A minibinder for a Clostridium GntR-family transcriptional regulator

The target is a GntR-family transcriptional regulator from Clostridium, or possibly one domain of it: MIKIIFDSETPIYLQLKNEIIKAIARGELEDGESLPSIRDLSVDIGVNLHTINKAYNLLKDEGYLIIDRRKGAIVNIKKNSKEEFIKSIDEDIEVFVSSCICKGVSKNEINKIISDKYDFIKK

The starting binder has 66 residues: MRSRDEEEADLLMILLLIYAYSSKRGRDAYEEAARRYRELRASRASAAELRRLIEEFRRRYRRLRR

Structure prediction before any mutation:
């Protein structure tokens, strides 16, 4: 089973990024919706601006947000980015599959896990 | 210097605020949640105290979103 583990070793900014992607996938954040600005979040709860900025910039670079540091961020899923995304994850997928093989997870077992994740996330 | 547990509480609160901010009904809840969390952080509340507040707001926001 593959999860992004909410634990002490994963940088907070990466966990924030991953949780926002999951929220978009679940429809809890919709395309075109506004998120609070990096500055407002930092001021409003007193957390380090750098952490929020790093997460938002990764999300922008990966095609999930457009951002303005003063006005906030807007969910924007880039059209026609599917092929670029598939190419960008090719090595990660090979390592993932290799890990499954090494651990004795069959193709059928991993396919079911992936299918269940799609069903869970799609609502 | 903040502990890892306190940083995780901050992460949970950021996510909660993002959900509240994105909702028409949640904007007022955003303001209250942000103010109360900021006050607790300023008073150097423990990670457990921060998580207790987060859970209170999580229940409230779930009702608003659902």
């Amino acid at each position: 089973m593959i999860k992004i583990i909410f634990d002490s070793e994963t940088p907070i900014y990466l966990q924030l990024k991953n949780e926002i992607i999951k929220a978009i996938a679940r429809g809890e954040l919709e395309d075109g919706e506004s998120l609070p600005s990096i500055r407002d979040l930092s001021v409003d709860i007193g957390v380090n601006l750098h952490t929020i900025n790093k997460a938002y910039n990764l999300l922008k670079d990966e095609g999930y947000l457009i951002i303005d540091r003063r006005k906030g961020a807007i969910v924007n899923i880039k059209k026609n980015s599917k092929e670029e995304f598939i190419k960008s994850i090719d090595e990660d997928i090979e390592v993932f599959v290799s890990s499954c093989i090494c651990k004795g997870v069959s193709k059928n077992e991993i396919n079911k896990i992936i299918s269940d994740k799609y069903d869970f996330i799609k609502k | 210097m903040r502990s890892r547990d306190e940083e995780e509480a901050d992460l949970l609160m950021i996510l909660l605020l993002i959900y509240a901010y994105s909702s028409k009904r949640g904007r007022d809840a955003y303001e209250e949640a942000a103010r109360r969390y900021r006050e607790l952080r300023a008073s150097r509340a423990s990670a457990a105290e921060l998580r207790r507040l987060i859970e209170e707001f999580r229940r409230r926001y779930r009702r608003l979103r659902r």

The site combines a hydrophobic surface, including target I12, L16, I20, P36, L41 and I45, with acidic residues such as E28 and D44. The binder lays its first helix across that surface, while its second helix meets target D44 and I45. All structures and binding effects here come from computation, not from experiment. Each variant is made from the best design so far, the template, and compared with it.

1. We begin with I14M, Y19K and S22A in the first helix, and predicted affinity rises. M14 keeps target L16, I45 and I52 while trading V47 for L41. K19 replaces tyrosine's hydrogen bond to target E28 with a salt bridge, and A22 rests on target E33 as serine did. Some packing on target F6, A23 and V47 is lost. No single mutation can take the credit, and all three enter the template.

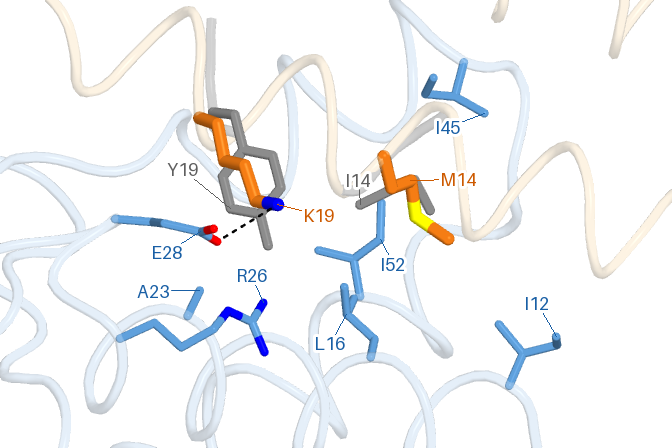
I14M and Y19K near target L16, E28 and I45, with old side chains gray, new ones orange and target residues blue. Dashes in these pictures mark polar contacts in a single prediction; the text counts only contacts that most of the models share.

2. E7W, M13L and Y30M together are predicted to diminish binding greatly. In the template, E7 touches target I12, M13 touches target I45, and Y30 lies against target P36 and hydrogen-bonds to D44. Methionine lacks tyrosine's hydroxyl, which may matter, but the variant has no reliable pose in which to check.

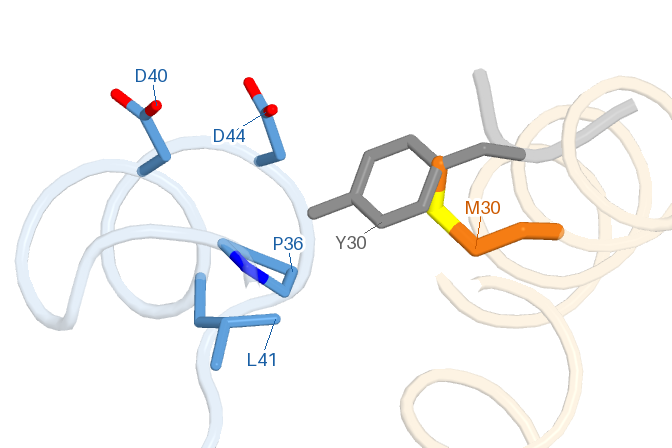
Y30M beside target P36, L41 and D44.

3. Y37M, alone in the second helix, comes out behind in the prediction. The tyrosine leans on target I45, whereas methionine finds no lasting contact. A broad, rigid ring probably covers that isoleucine better than a flexible chain does.

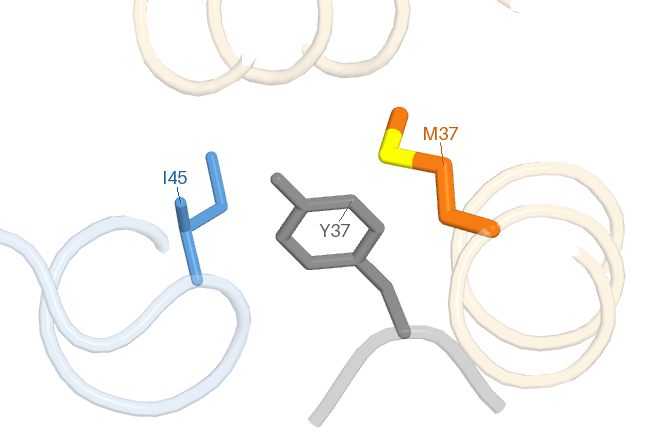
Y37M next to target I45.

4. With I18W, K19N and Y21V, predicted affinity falls sharply. The template's I18 nestles among target I20, L29, L35, P36 and L41, its K19 pairs with target E28, and its Y21 covers the target loop from S34 to P36. The variant cannot be placed with confidence. Crowding by tryptophan, a lost charge and valine's short reach are all possible causes.

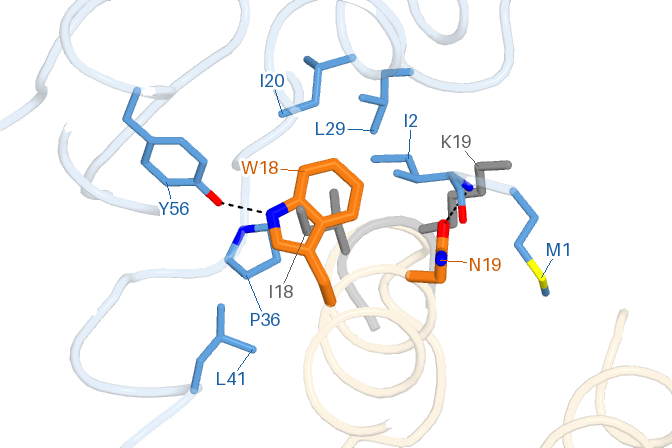
I18W and K19N with target I20, L29, P36 and L41.

5. The combination E7L, L11A and A34Y is computed to be strongly unfavorable, and no dependable pose emerges. Alanine would remove most of the side chain that L11 lays on target Q15 and L16, while tyrosine may be too large where A34 meets target D44. Neither effect can be separated from the change beside target I12.

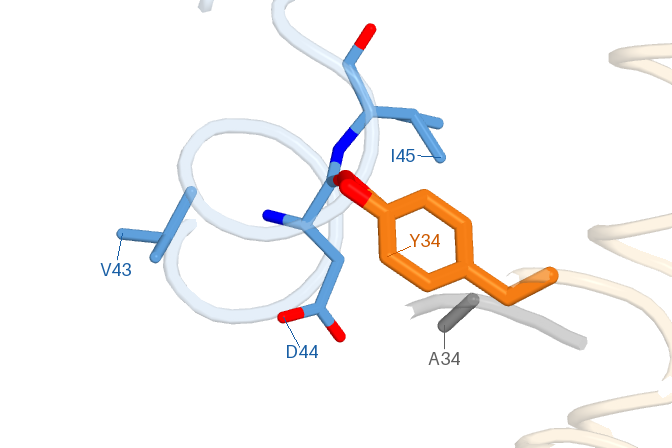
A34Y beside target V43, D44 and I45.

6. Next come L11Y, Y21I and R38L, which are expected to reduce affinity substantially. Leucine cannot keep R38's salt bridge with target D44, and the other mutations reshape side chains that rest on target L16 and P36. With the new pose uncertain, these remain possible explanations only.

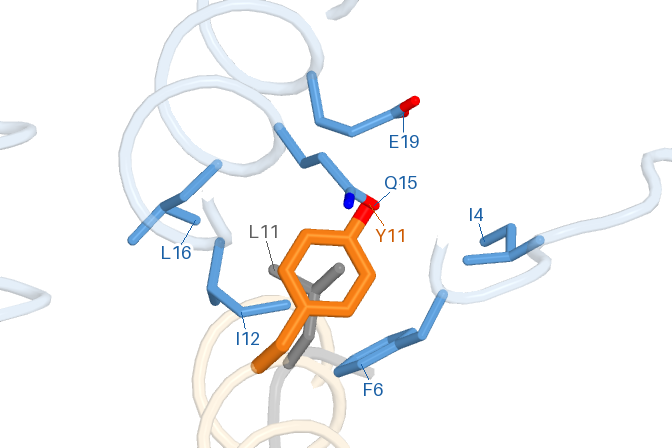
L11Y among target F6, I12, Q15 and L16.

7. D10L, K19E and R41K land far behind in the prediction, with no settled pose. In the template, D10 touches target V47 and R41 hydrogen-bonds to the backbone of target I45 and G46. Both contacts are at risk, and glutamate at binder position 19 would presumably repel target E28 where lysine attracts it.

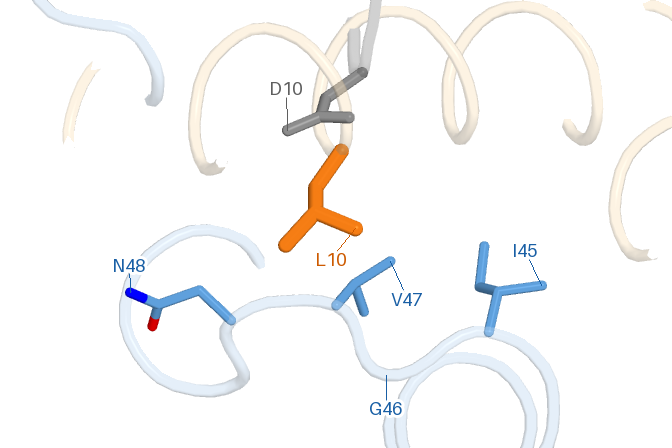
D10L near target I45, G46 and V47.

8. For I18M, K19A and S23P, predicted affinity drops steeply, and the binder's placement becomes unclear. Methionine may fit less well between target I20 and P36, and alanine cannot pair with target E28. Binder S23 has no steady target contact, but proline could distort the loop it occupies.

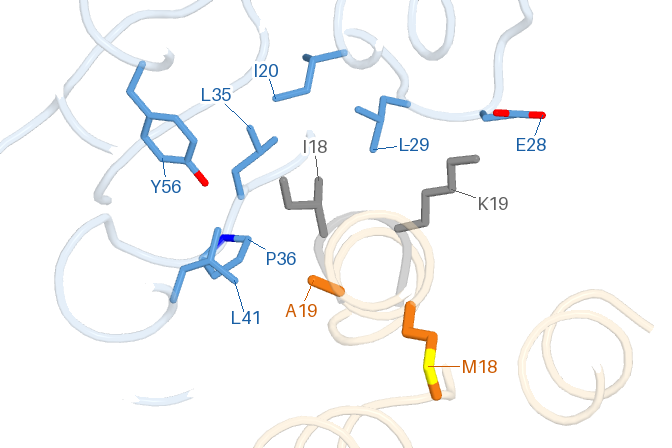
I18M and K19A, overlaid on the template's pose, with target I20, E28, L29 and P36.

9. M14N by itself is predicted to diminish binding severely. Methionine sits among target L16, L41, I45 and I52, all hydrophobic, and the asparagine variant yields no trustworthy pose. The likely reason is that a short, polar amide fills less space and gives up water without finding good hydrogen-bond partners.

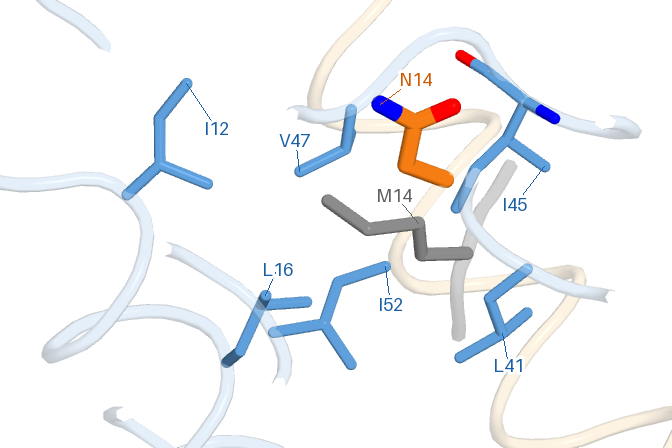
M14N among target L16, L41, I45 and I52.

10. Y21S is computed to be unfavorable. Tyrosine spans target S34, L35 and P36, but serine reaches only P36. Elsewhere, binder M14 loses target L41 and binder Y30 stops packing against target D44, though K19 adds packing on target E28. The ring's breadth seems useful along this loop.

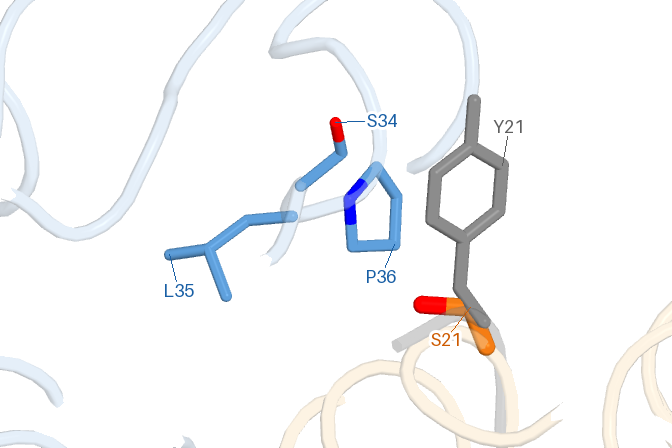
Y21S against target S34, L35 and P36.

11. With L11I, A22L and A34K, the variant comes out far behind in the prediction. L22 reaches target I20, A23 and L29, and K34 gains a salt bridge with target D44. But the pose shifts: binder position 11 moves from target Q15 and L16 to F6 and I12, and M14 also loses target L16. New contacts apparently need not repay the disturbance of existing ones.

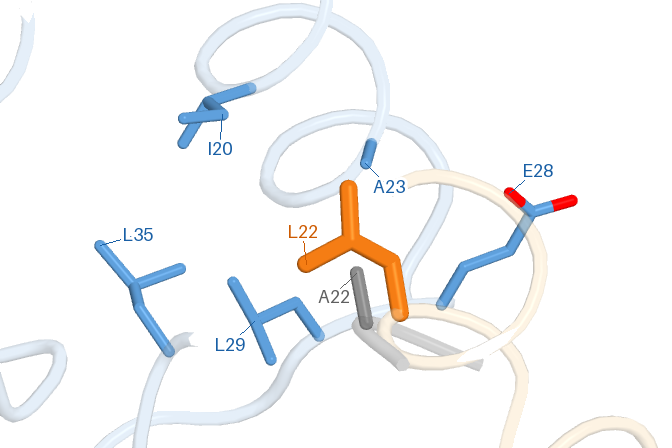
A22L near target I20, A23 and L29, with the old binder overlaid on the new pose.

12. M14S is expected to reduce affinity greatly. Where methionine packs among four hydrophobic target residues, serine only grazes target L41, I45 and V47, and binder E7 loses target I12. As with asparagine, a small polar group seems to leave this hollow unfilled.

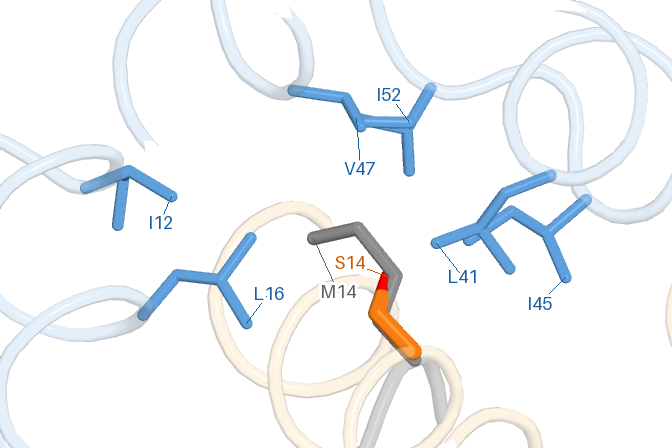
M14S with target L16, L41, I45 and V47.

13. When M14S is joined by I18M and K19G, predicted affinity falls far below the template's. No convincing pose is found. Serine at binder position 14 is costly alone, so this tells us little about how methionine at position 18 suits the patch around target I20.

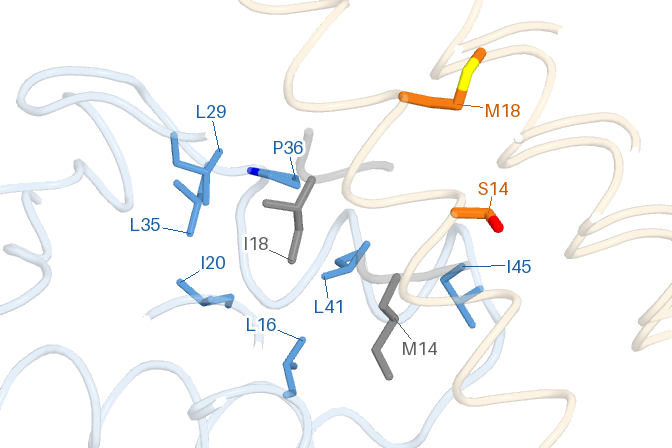
I18M and M14S, overlaid on the template's pose, with target L16, I20, P36 and I45.

14. K19G on its own is computed to be highly unfavorable. The salt bridge with target E28 disappears, and glycine merely brushes target L29. The lost charge pair is a plausible cause, although glycine may also loosen the binder's first helix.

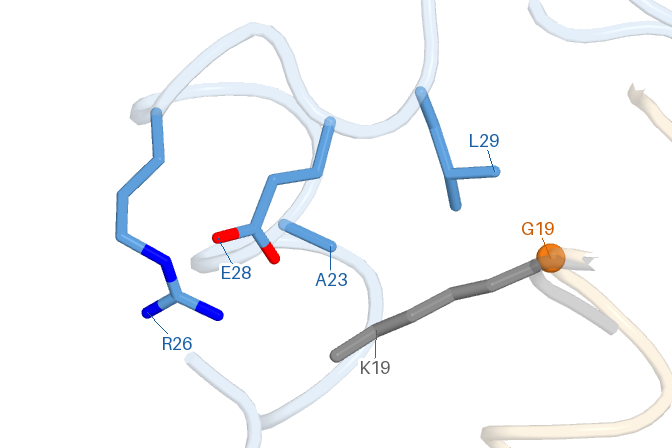
K19G near target A23, R26, E28 and L29.

15. Y37W is predicted to boost binding. Tryptophan keeps the packing on target I45 and adds a hydrogen bond to its backbone, while target I12 now meets binder M14 instead of E7. Set beside Y37M, this suggests that the position suits a large ring with a well-placed hydrogen-bond donor. W37 joins the template.

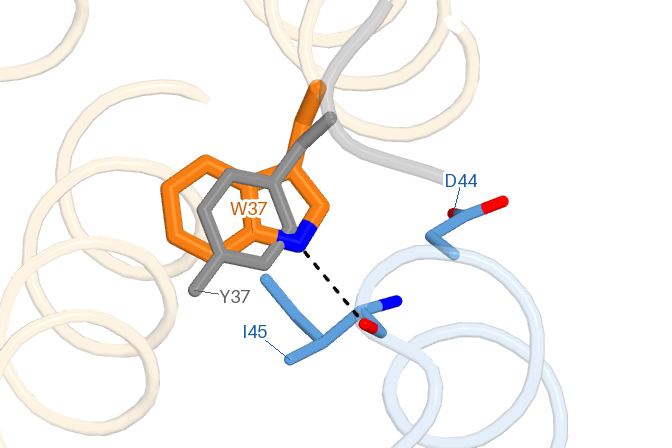
Y37W beside target D44 and I45.

16. S23V in the binder's loop, with Y61F and R63E in its third helix, is expected to enhance affinity. None of these positions holds a steady target contact before or after. Binder L11 regains target F6, so the effect may be indirect, but the contacts do not really explain it. All three mutations are carried forward.

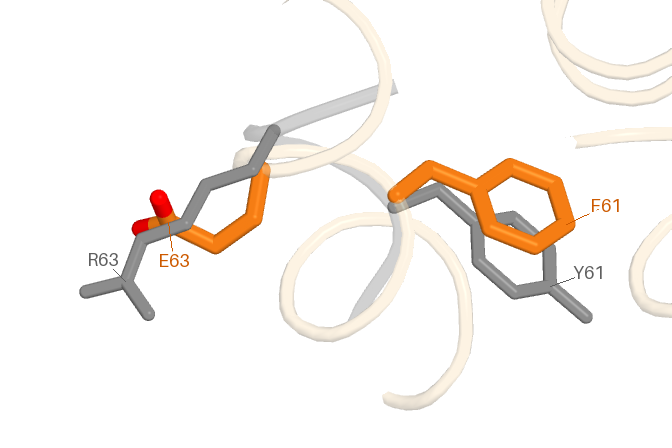
Y61F and R63E, with no target residue near enough to be drawn.

17. M14N, now on the updated template, makes predicted affinity fall sharply. Here methionine touches target I12, L16, L41, I45, V47 and I52, and asparagine again leaves the binder without a reliable placement. The apparent need for a hydrophobic side chain persists in this background.

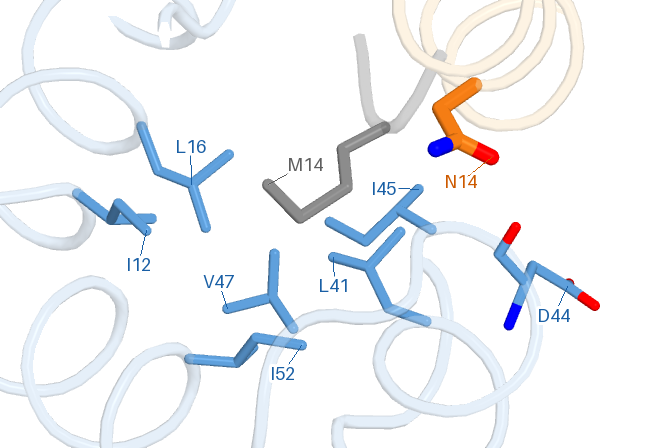
M14N surrounded by target I12, L16, L41, I45, V47 and I52.

18. L11T, W37L and R41L are predicted to diminish binding greatly, and the pose is unresolved. Threonine offers less hydrophobic surface than L11 presents to target F6, I12, Q15 and L16. Neither leucine side chain can replace the hydrogen bonds from binder W37 and R41 to the backbone of target I45. Any of these losses could contribute.

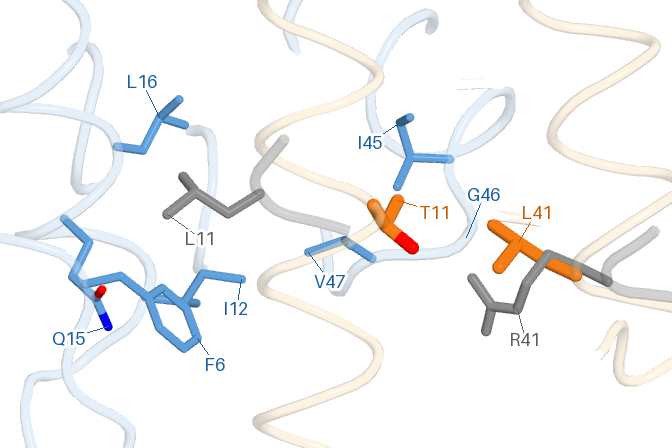
L11T and R41L, overlaid on the template's pose, with target F6, I12, L16 and I45.

The best design is variant 16, carrying I14M, Y19K, S22A, S23V, Y37W, Y61F and R63E. It comes out far ahead of the start in the prediction, and its interface is modelled with confidence.

Its sequence is: MRSRDEEEADLLMMLLLIKAYAVKRGRDAYEEAARRWRELRASRASAAELRRLIEEFRRRFRELRR

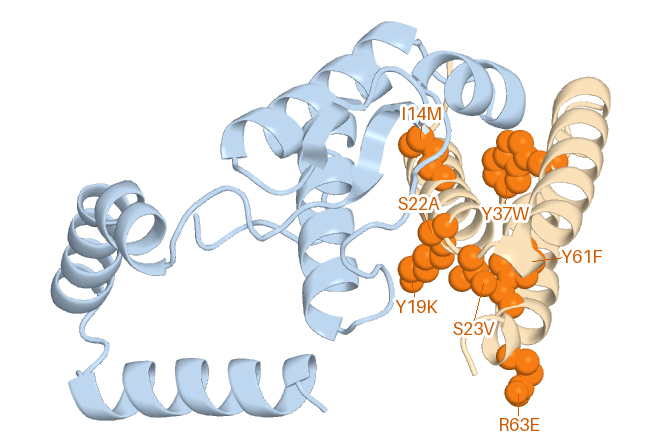
The final complex, with the target pale blue, the binder pale orange and side chains that differ from the start as orange spheres.

So what does this target want from a binder? The predictions favor a hydrophobic first-helix face, with a sizeable nonpolar side chain such as methionine at position 14 reaching target L16, L41, I45 and I52. They also favor lysine at binder position 19 opposite target E28, tyrosine at 21 across the target's S34 to P36 loop, and tryptophan at 37 on target I45. Single mutations support each of these choices.

Binder L11 and I18 extend the hydrophobic face, Y30 and R38 engage target D44, and R41 bonds to the target backbone. These look worth keeping, though they are tested only in combinations. The predictions argue against small polar residues at binder positions 14 and 21, glycine at 19, a flexible chain in place of the ring at 37, and added contacts that come at the price of pulling the binder away from target L16.